Researcher: The binder covers a largely hydrophobic surface, edged with charged residues, on a phospholipid/glycerol acyltransferase domain-containing protein from Chloroflexota.

The target is: MKFRTLRSIVRFVMNIISDIEVQGLENIPPEHVNILAASNHLGRLDTAALLCVVDREDIIMAVAEKYKNHFLFGAIGRAVDAIWLNRFEADFAALREILVRMKKGGLMVIAPEGTRSKTASLQQGKMGVAFLASKSGYPVVPVALTGTEDAGVIANLKKFRKSKITVKVGEPMTIQIPSGKGREEAMNQATEEIMCQIASMLPESYRGVYKDHPRTKELLNQN

The starting 65-residue minibinder is: MDENEFYKKIVEEFDLDPDEFYLMARIFFGVGEENRELYKDYDDPDFFEKFKKANPDAKLRLFVF

Predicted structure:
């Protein structure tokens, strides 16, 4: 299935089942300007919601192999030629493919949490986002999603009610990691900054382990 | 492709220094600090088998959706 055809179908279905409000879409640069979009992960509709708001076609996405045969997520993954993450040996190949595609350029989409949240709130971010940003030189664009948590979506569908989904796009961040001593600590700090930026765009109930983080509080006071 | 050749290709294609490769292994595969010496010799023909033996439960830790 062609990407534009899939996107049109996803947009049509999402318009029936949800109302999506978008803020900060101007922070996503035009096609062929490289960025790493870092989003929280709430539910199975996260990719569909993001596909609705982004007009770019140069998407780089890694997806868990368990979704390969899913009617929706498998179709999205195939349409963007997703990198499927599977067994350890294939995982080296998947990591290489991520790096090769980022070297070629595009809009890399990543969930720093590494897994969908079971509590509809932020989990600890993984340093992979900082490594990829540092190695690629891509600026990181924090993205905050609400309303896509599976339990809420299912409840709304049963009541014939549209889910209220929000997508907030933050300002691009430059990630610089020094070579040599202190590199790992700098990656940890960059990861925390990215997650706090996401947290600062979320309602309090979604902020999870970053709710009381001093940096999150600082960012909230600046708004 | 031979696993050691595949790993060498990553190091070369992305100009990884030994410390960067070690951090990549830690970040993406959960390799502990005690394995640091394993990553000093990029030309080791047994690297991937040594990596798997040292890290039997390693899994890719970066997922996107």
């Amino acid at each position: 299935m062609k990407f534009r055809t899939l996107r049109s179908i996803v947009r049509f279905v999402m318009n029936i089942i949800s109302d999506i409000e978008v803020q900060g879409l101007e922070n996503i640069p035009p096609e062929h300007v490289n960025i790493l979009a870092a989003s929280n992960h709430l539910g199975r509709l996260d990719t569909a919601a993001l596909l609705c708001v982004v007009d770019r076609e140069d998407i780089i996405m890694a997806v868990a192999e368990k979704y390969k045969n899913h009617f929706l997520f498998g179709a999205i993954g195939r349409a963007v030629d997703a990198i499927w993450l599977n067994r350890f040996e294939a995982d080296f190949a998947a990591l290489r493919e991520i790096l090769v595609r980022m070297k070629k350029g595009g809009l890399m989409v990543i969930a720093p949490e590494g897994t969908r949240s079971k509590t509809a709130s932020l989990q600890q971010g993984k340093m992979g986002v900082a490594f990829l940003a540092s190695k690629s030189g891509y600026p990181v664009v924090p993205v905050a999603l609400t309303g896509t948590e599976d339990a809420g979506v299912i409840a709304n569908l049963k009541k014939f009610r549209k889910s209220k989904i929000t997508v907030k796009v933050g300002e691009p961040m430059t990630i610089q990691i020094p070579s040599g001593k202190g590199r790992e600590e700098a990656m940890n700090q960059a990861t925390e900054e990215i997650m706090c930026q996401i947290a600062s765009m979320l309602p309090e109930s979604y902020r999870g382990v970053y709710k009381d983080h001093p940096r999150t509080k600082e960012l909230l006071n600046q708004n | 492709m031979d696993e050691n050749e595949f790993y060498k290709k990553i190091v070369e294609e992305f100009d990884l220094d030994p410390d960067e490769f070690y951090l990549m292994a830690r970040i993406f595969f959960g390799v502990g600090e005690e394995n640091r010496e394993l990553y000093k010799d990029y030309d080791d023909p047994d690297f991937f088998e040594k990596f798997k033996k040292a890290n039997p439960d390693a899994k890719l830790r970066l997922f996107v959706f």

Modeller: All structures and effects here come from prediction, not measurement. Each candidate is compared with its parent, the best design so far.

Researcher: Would you expect F28W with L60R to loosen the binder's hold?

Modeller: Yes, it is predicted to loosen. In the parent, F28 on helix 2 sits among target L95, G128, F131 and L132, while loop residue L60 meets target L85 and D91. The candidate cannot be placed reliably. Tryptophan may crowd the pocket, but either substitution could be responsible.

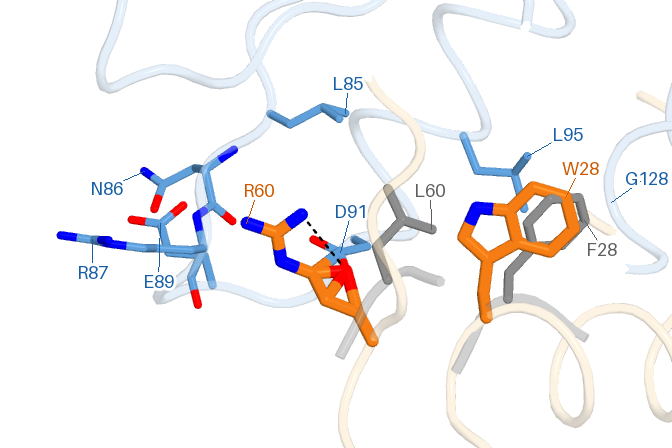
F28W and L60R near target L85, D91, L95 and G128, with old side chains gray, new ones orange and target residues blue. In every panel, a dashed line is a polar contact in that particular model; the text counts only contacts that most of the models share.

Researcher: How does L23V with R26A compare with the parent?

Modeller: It probably underperforms by a wide margin. On helix 2, L23 rests against target R183 and E184, and R26 forms a salt bridge with that glutamate. Alanine cannot pair charges and valine has less reach, plausible costs, though the new binding arrangement is uncertain.

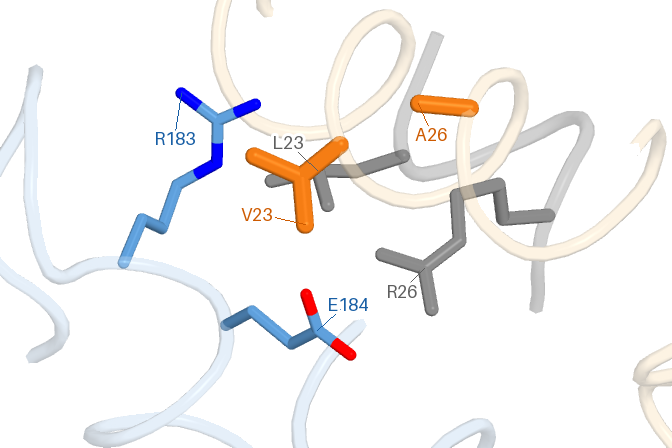
L23V and R26A beside target R183 and E184.

Researcher: Does E13Q with F65K help or hurt?

Modeller: It hurts predicted binding. E13 on helix 1 pairs with target R96, and the terminal F65 nestles among target residues including H41, L50 and V109. No dependable pose emerges, but neutralizing a salt bridge and putting charge into a partly hydrophobic pocket could both matter.

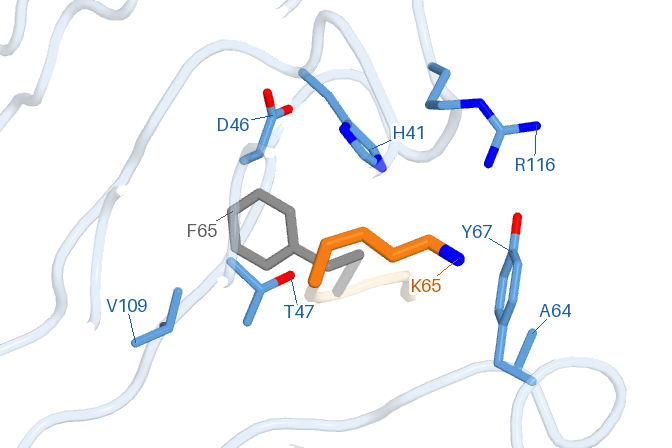
F65K near target H41, D46, T47 and V109.

Researcher: True or false: L16M with F28E would outperform the parent.

Modeller: False, it is expected to fall far short. Binder loop residue L16 lies against target K135, and binder F28 fills the hydrophobic pocket. The new contacts are unresolved; burying glutamate's charge is a likely penalty, though methionine's share is unknown.

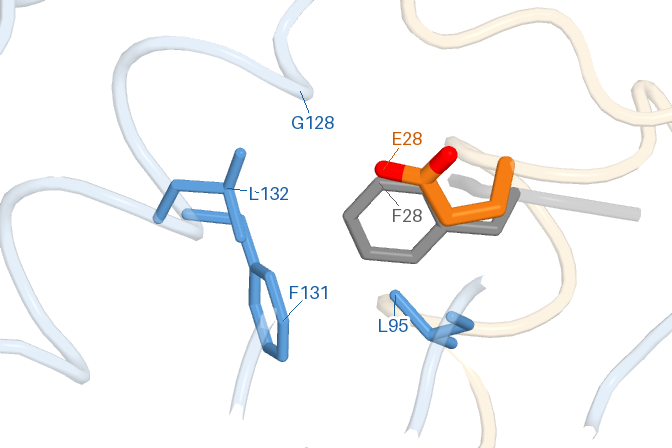
F28E among target L95, G128, F131 and L132.

Researcher: Give me a call on F48Y with L60S: keep, cut, or indifferent?

Modeller: Keep; modelled binding improves greatly, making this the parent. On helix 4, Y48 touches target F92 just as phenylalanine does. Binder S60 retains the contact with target L85 and adds hydrogen bonds to the target backbone at N86, E89 and D91. A small polar residue seems to suit that loop's exposed backbone, although neither substitution is tested alone.

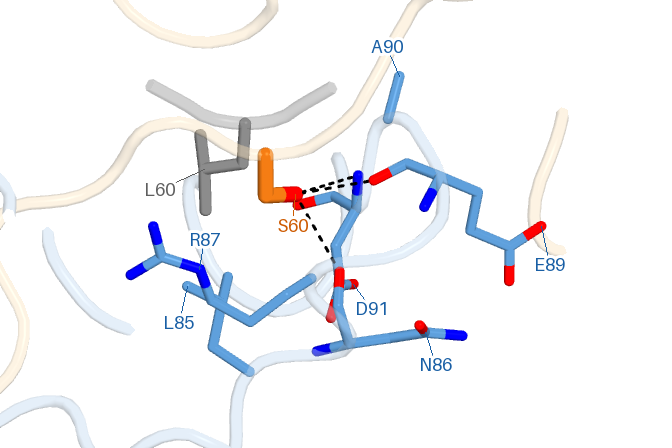
L60S beside target L85, N86, E89 and D91.

Researcher: What is the expected outcome of F6A with L62I?

Modeller: Likely improved, so both carry forward. A6 on helix 1 still reaches target F92 and A93, suggesting the ring is dispensable. In the binder's tail, L62 contacts target L85 and I98 and has a backbone hydrogen bond to R87, whereas I62 only grazes them. These contacts do not explain the gain.

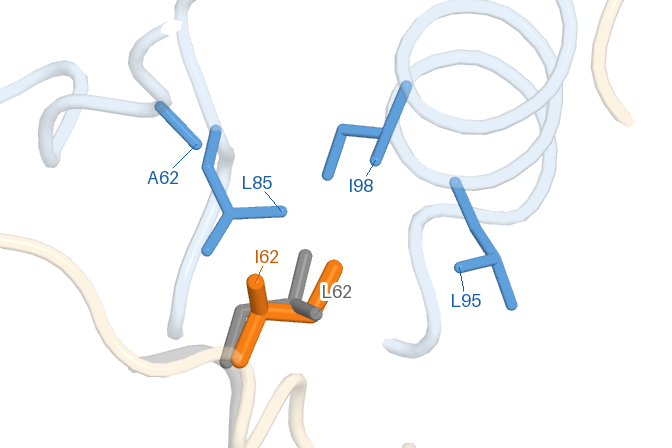
L62I near target A62, L85, L95 and I98.

Researcher: Would E20A with F29I weaken the hold?

Modeller: Yes, sharply, in the prediction. Both lie on helix 2. A20 gives up the salt bridge to target K135, while I29 keeps target A90 and F92 but loses D91 and L95. Lost charge pairing and thinner packing probably both contribute.

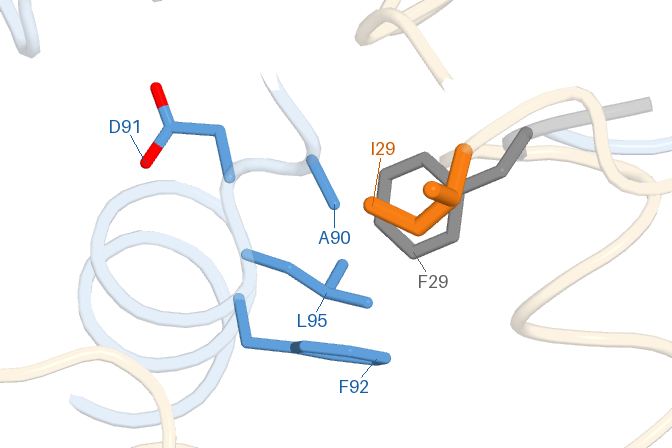
F29I beside target A90, D91, F92 and L95.

Researcher: Evaluate E3Q with L16F against the parent.

Modeller: It probably outperforms the parent, and replaces it. On helix 1, E3 sits near the similarly negative target D91; Q3 instead hydrogen-bonds to that residue and to the backbone of target F92 and A93. Binder F16 leans on target K135, like leucine before it. Relief of repulsion is a reasonable explanation, though the added ring may contribute.

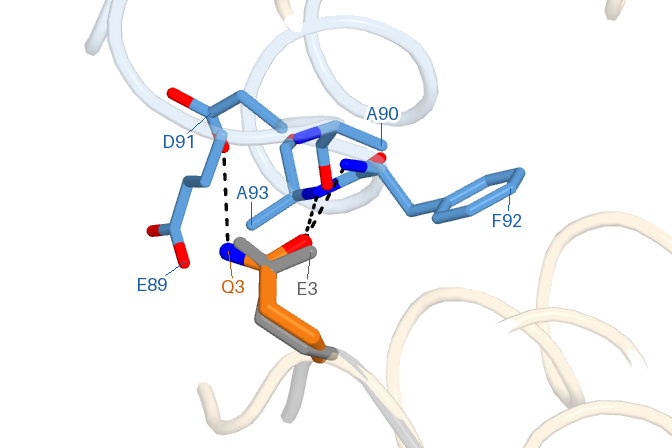
E3Q near target D91, F92 and A93.

Researcher: Does L23E with A58Y help or hurt?

Modeller: It hurts predicted binding badly. Binder E23 gains a salt bridge to target R183 while binder D17 loses its own, so the acids may compete. Loop residue Y58 spreads over target F88, E89 and A90, where alanine makes a backbone hydrogen bond to A90. The contacts leave so large a drop unexplained.

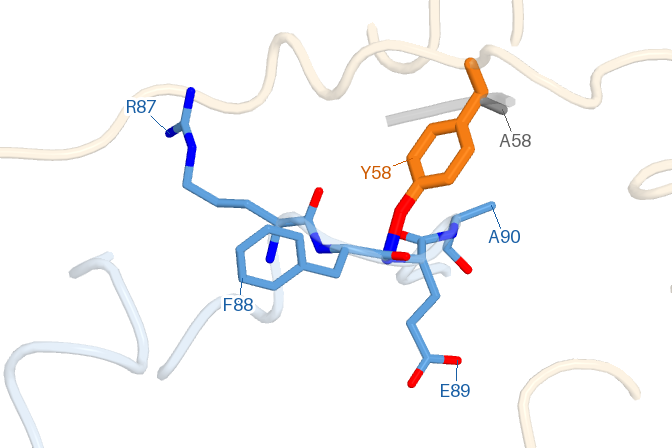
A58Y beside target R87, F88, E89 and A90.

Researcher: True or false: K9L with F65L would beat the parent.

Modeller: False, they are expected to roughly tie, so the parent stays. L9 on helix 1 preserves lysine's contact with target R96. Binder L65 touches target H41 and V109, giving up the ring's reach to D46, T47 and L50. A smaller hydrophobic residue appears tolerable there.

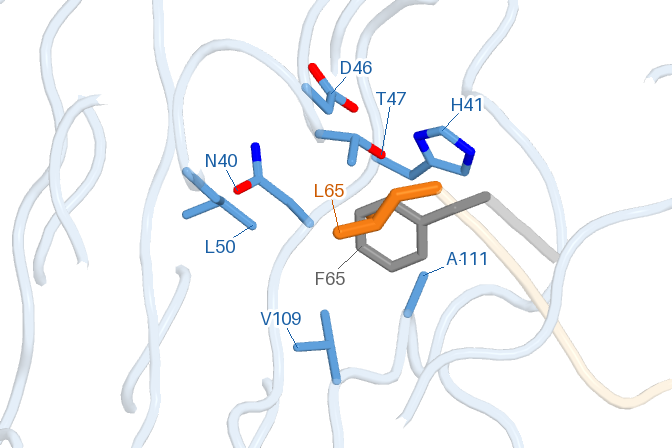
F65L among target H41, D46, T47, L50 and V109.

Researcher: Keep, cut, or indifferent on L23A with F51L?

Modeller: Cut; computed binding worsens greatly. Binder A23 hardly reaches target R183 and loses E184, while binder D19 loses its bridge to R183. On helix 4, L51 holds target F92 but drops A90. Shrinking both side chains may leave neighboring polar contacts unsupported.

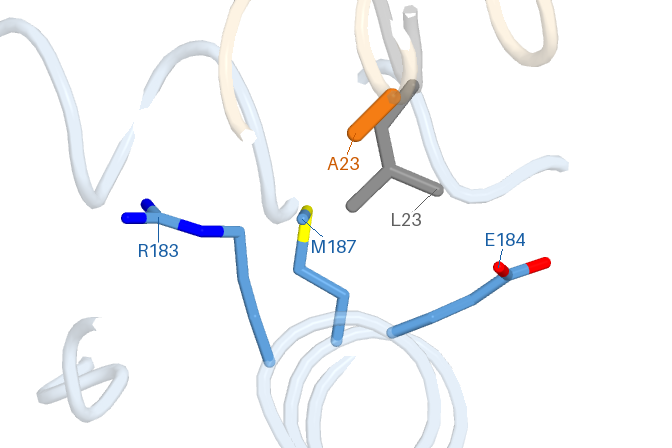
L23A near target R183, E184 and M187.

Researcher: Report the expected outcome of I10L with F63Y.

Modeller: Likely comparable, and neither is retained. On helix 1, L10 keeps target R96 but loses F92 and L95. In the tail, Y63 trades target L85 for I110, P112, K126 and G128, hydrogen-bonding to the glycine's backbone. Gains and losses may cancel, or both may matter little.

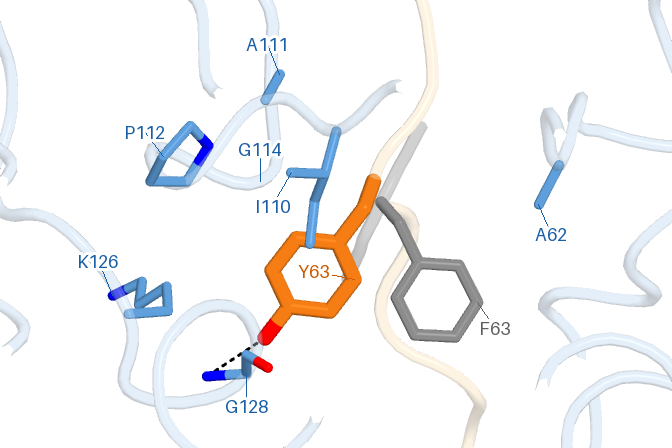
F63Y near target I110, P112, K126 and G128.

Researcher: Would you expect F16I with L23Y to loosen the grip?

Modeller: Yes, the modelled grip loosens. Binder I16 still meets target K135, but Y23 only brushes target R183, whose salt bridges to binder D17 and D19 give way to one with E20. Tyrosine may fit this spot less well than leucine, though its effect is not isolated.

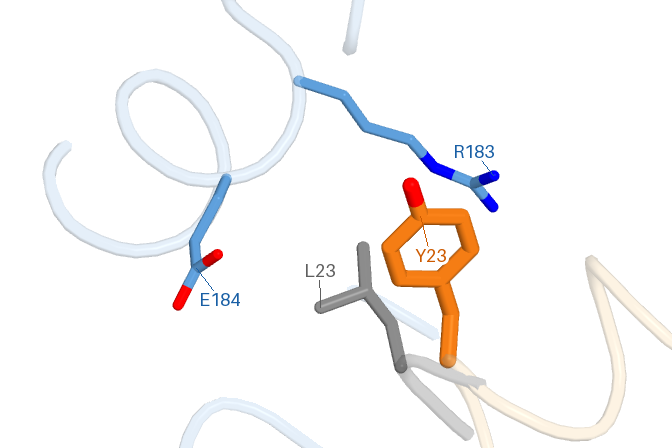
L23Y beside target R183 and E184.

Researcher: How does D15Q with I62G measure up?

Modeller: It probably matches the parent, which stays. Binder loop residue 15 bonds to target K135 through its backbone either way. Binder G62 gives up isoleucine's packing against target K126 for glancing contacts. Neither side chain seems essential.

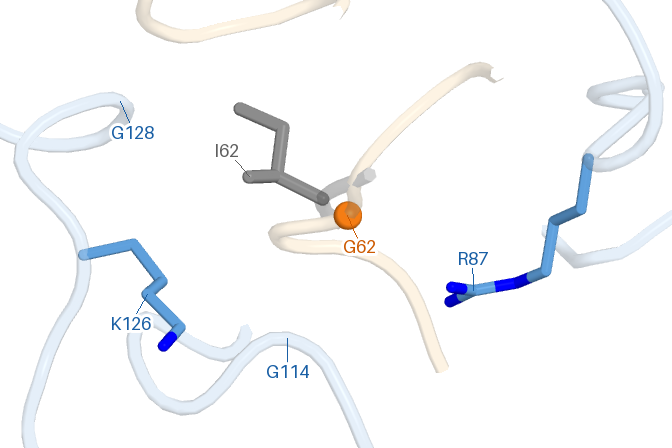
I62G near target R87, G114, K126 and G128.

Researcher: Does A6R with F29Y help or hurt?

Modeller: It hurts severely, by prediction. Binder R6 keeps target A93 but loses F92, and nearby Q3 loses its hydrogen bond to target F92. Binder Y29 retains phenylalanine's contacts and adds a hydrogen bond to target D91's backbone. Arginine's bulk may disturb helix 1, or the hydroxyl may be costly to bury.

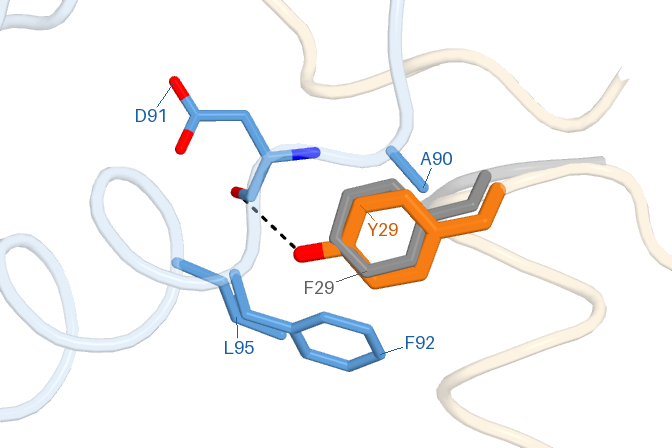
F29Y beside target A90, D91, F92 and L95.

Researcher: Which design comes out best?

Modeller: The one carrying E3Q, F6A, L16F, F48Y, L60S and L62I. Its interface is confidently modelled, and it is predicted to bind far better than the start.

Its sequence is: MDQNEAYKKIVEEFDFDPDEFYLMARIFFGVGEENRELYKDYDDPDFYEKFKKANPDAKSRIFVF

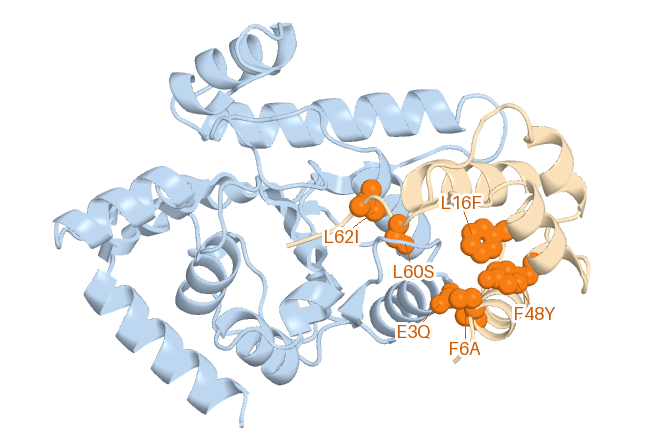
The final complex, with the target pale blue, the binder pale orange and side chains differing from the start as orange spheres.

Researcher: What does this target want from a binder?

Modeller: The predictions favor a hydrophobic center, with binder F28 and F29 covering target F92, L95 and F131. Around it they favor complementary charges: binder E13 facing target R96, E20 facing K135, D17 and D19 facing R183, and R26 facing E184. Near target D91, neutral hydrogen bonders such as binder Q3 and S60 look best, with a small residue at binder position 6. Leucine is preferred at binder position 23, since every candidate replacing it fares worse, while tail positions 62, 63 and 65 tolerate some uncharged alternatives.

Because the substitutions come in pairs, these preferences are inferences. They argue against charge at binder positions 28 and 65, extra bulk at 28, arginine at 6, and trimming away salt bridges or central packing.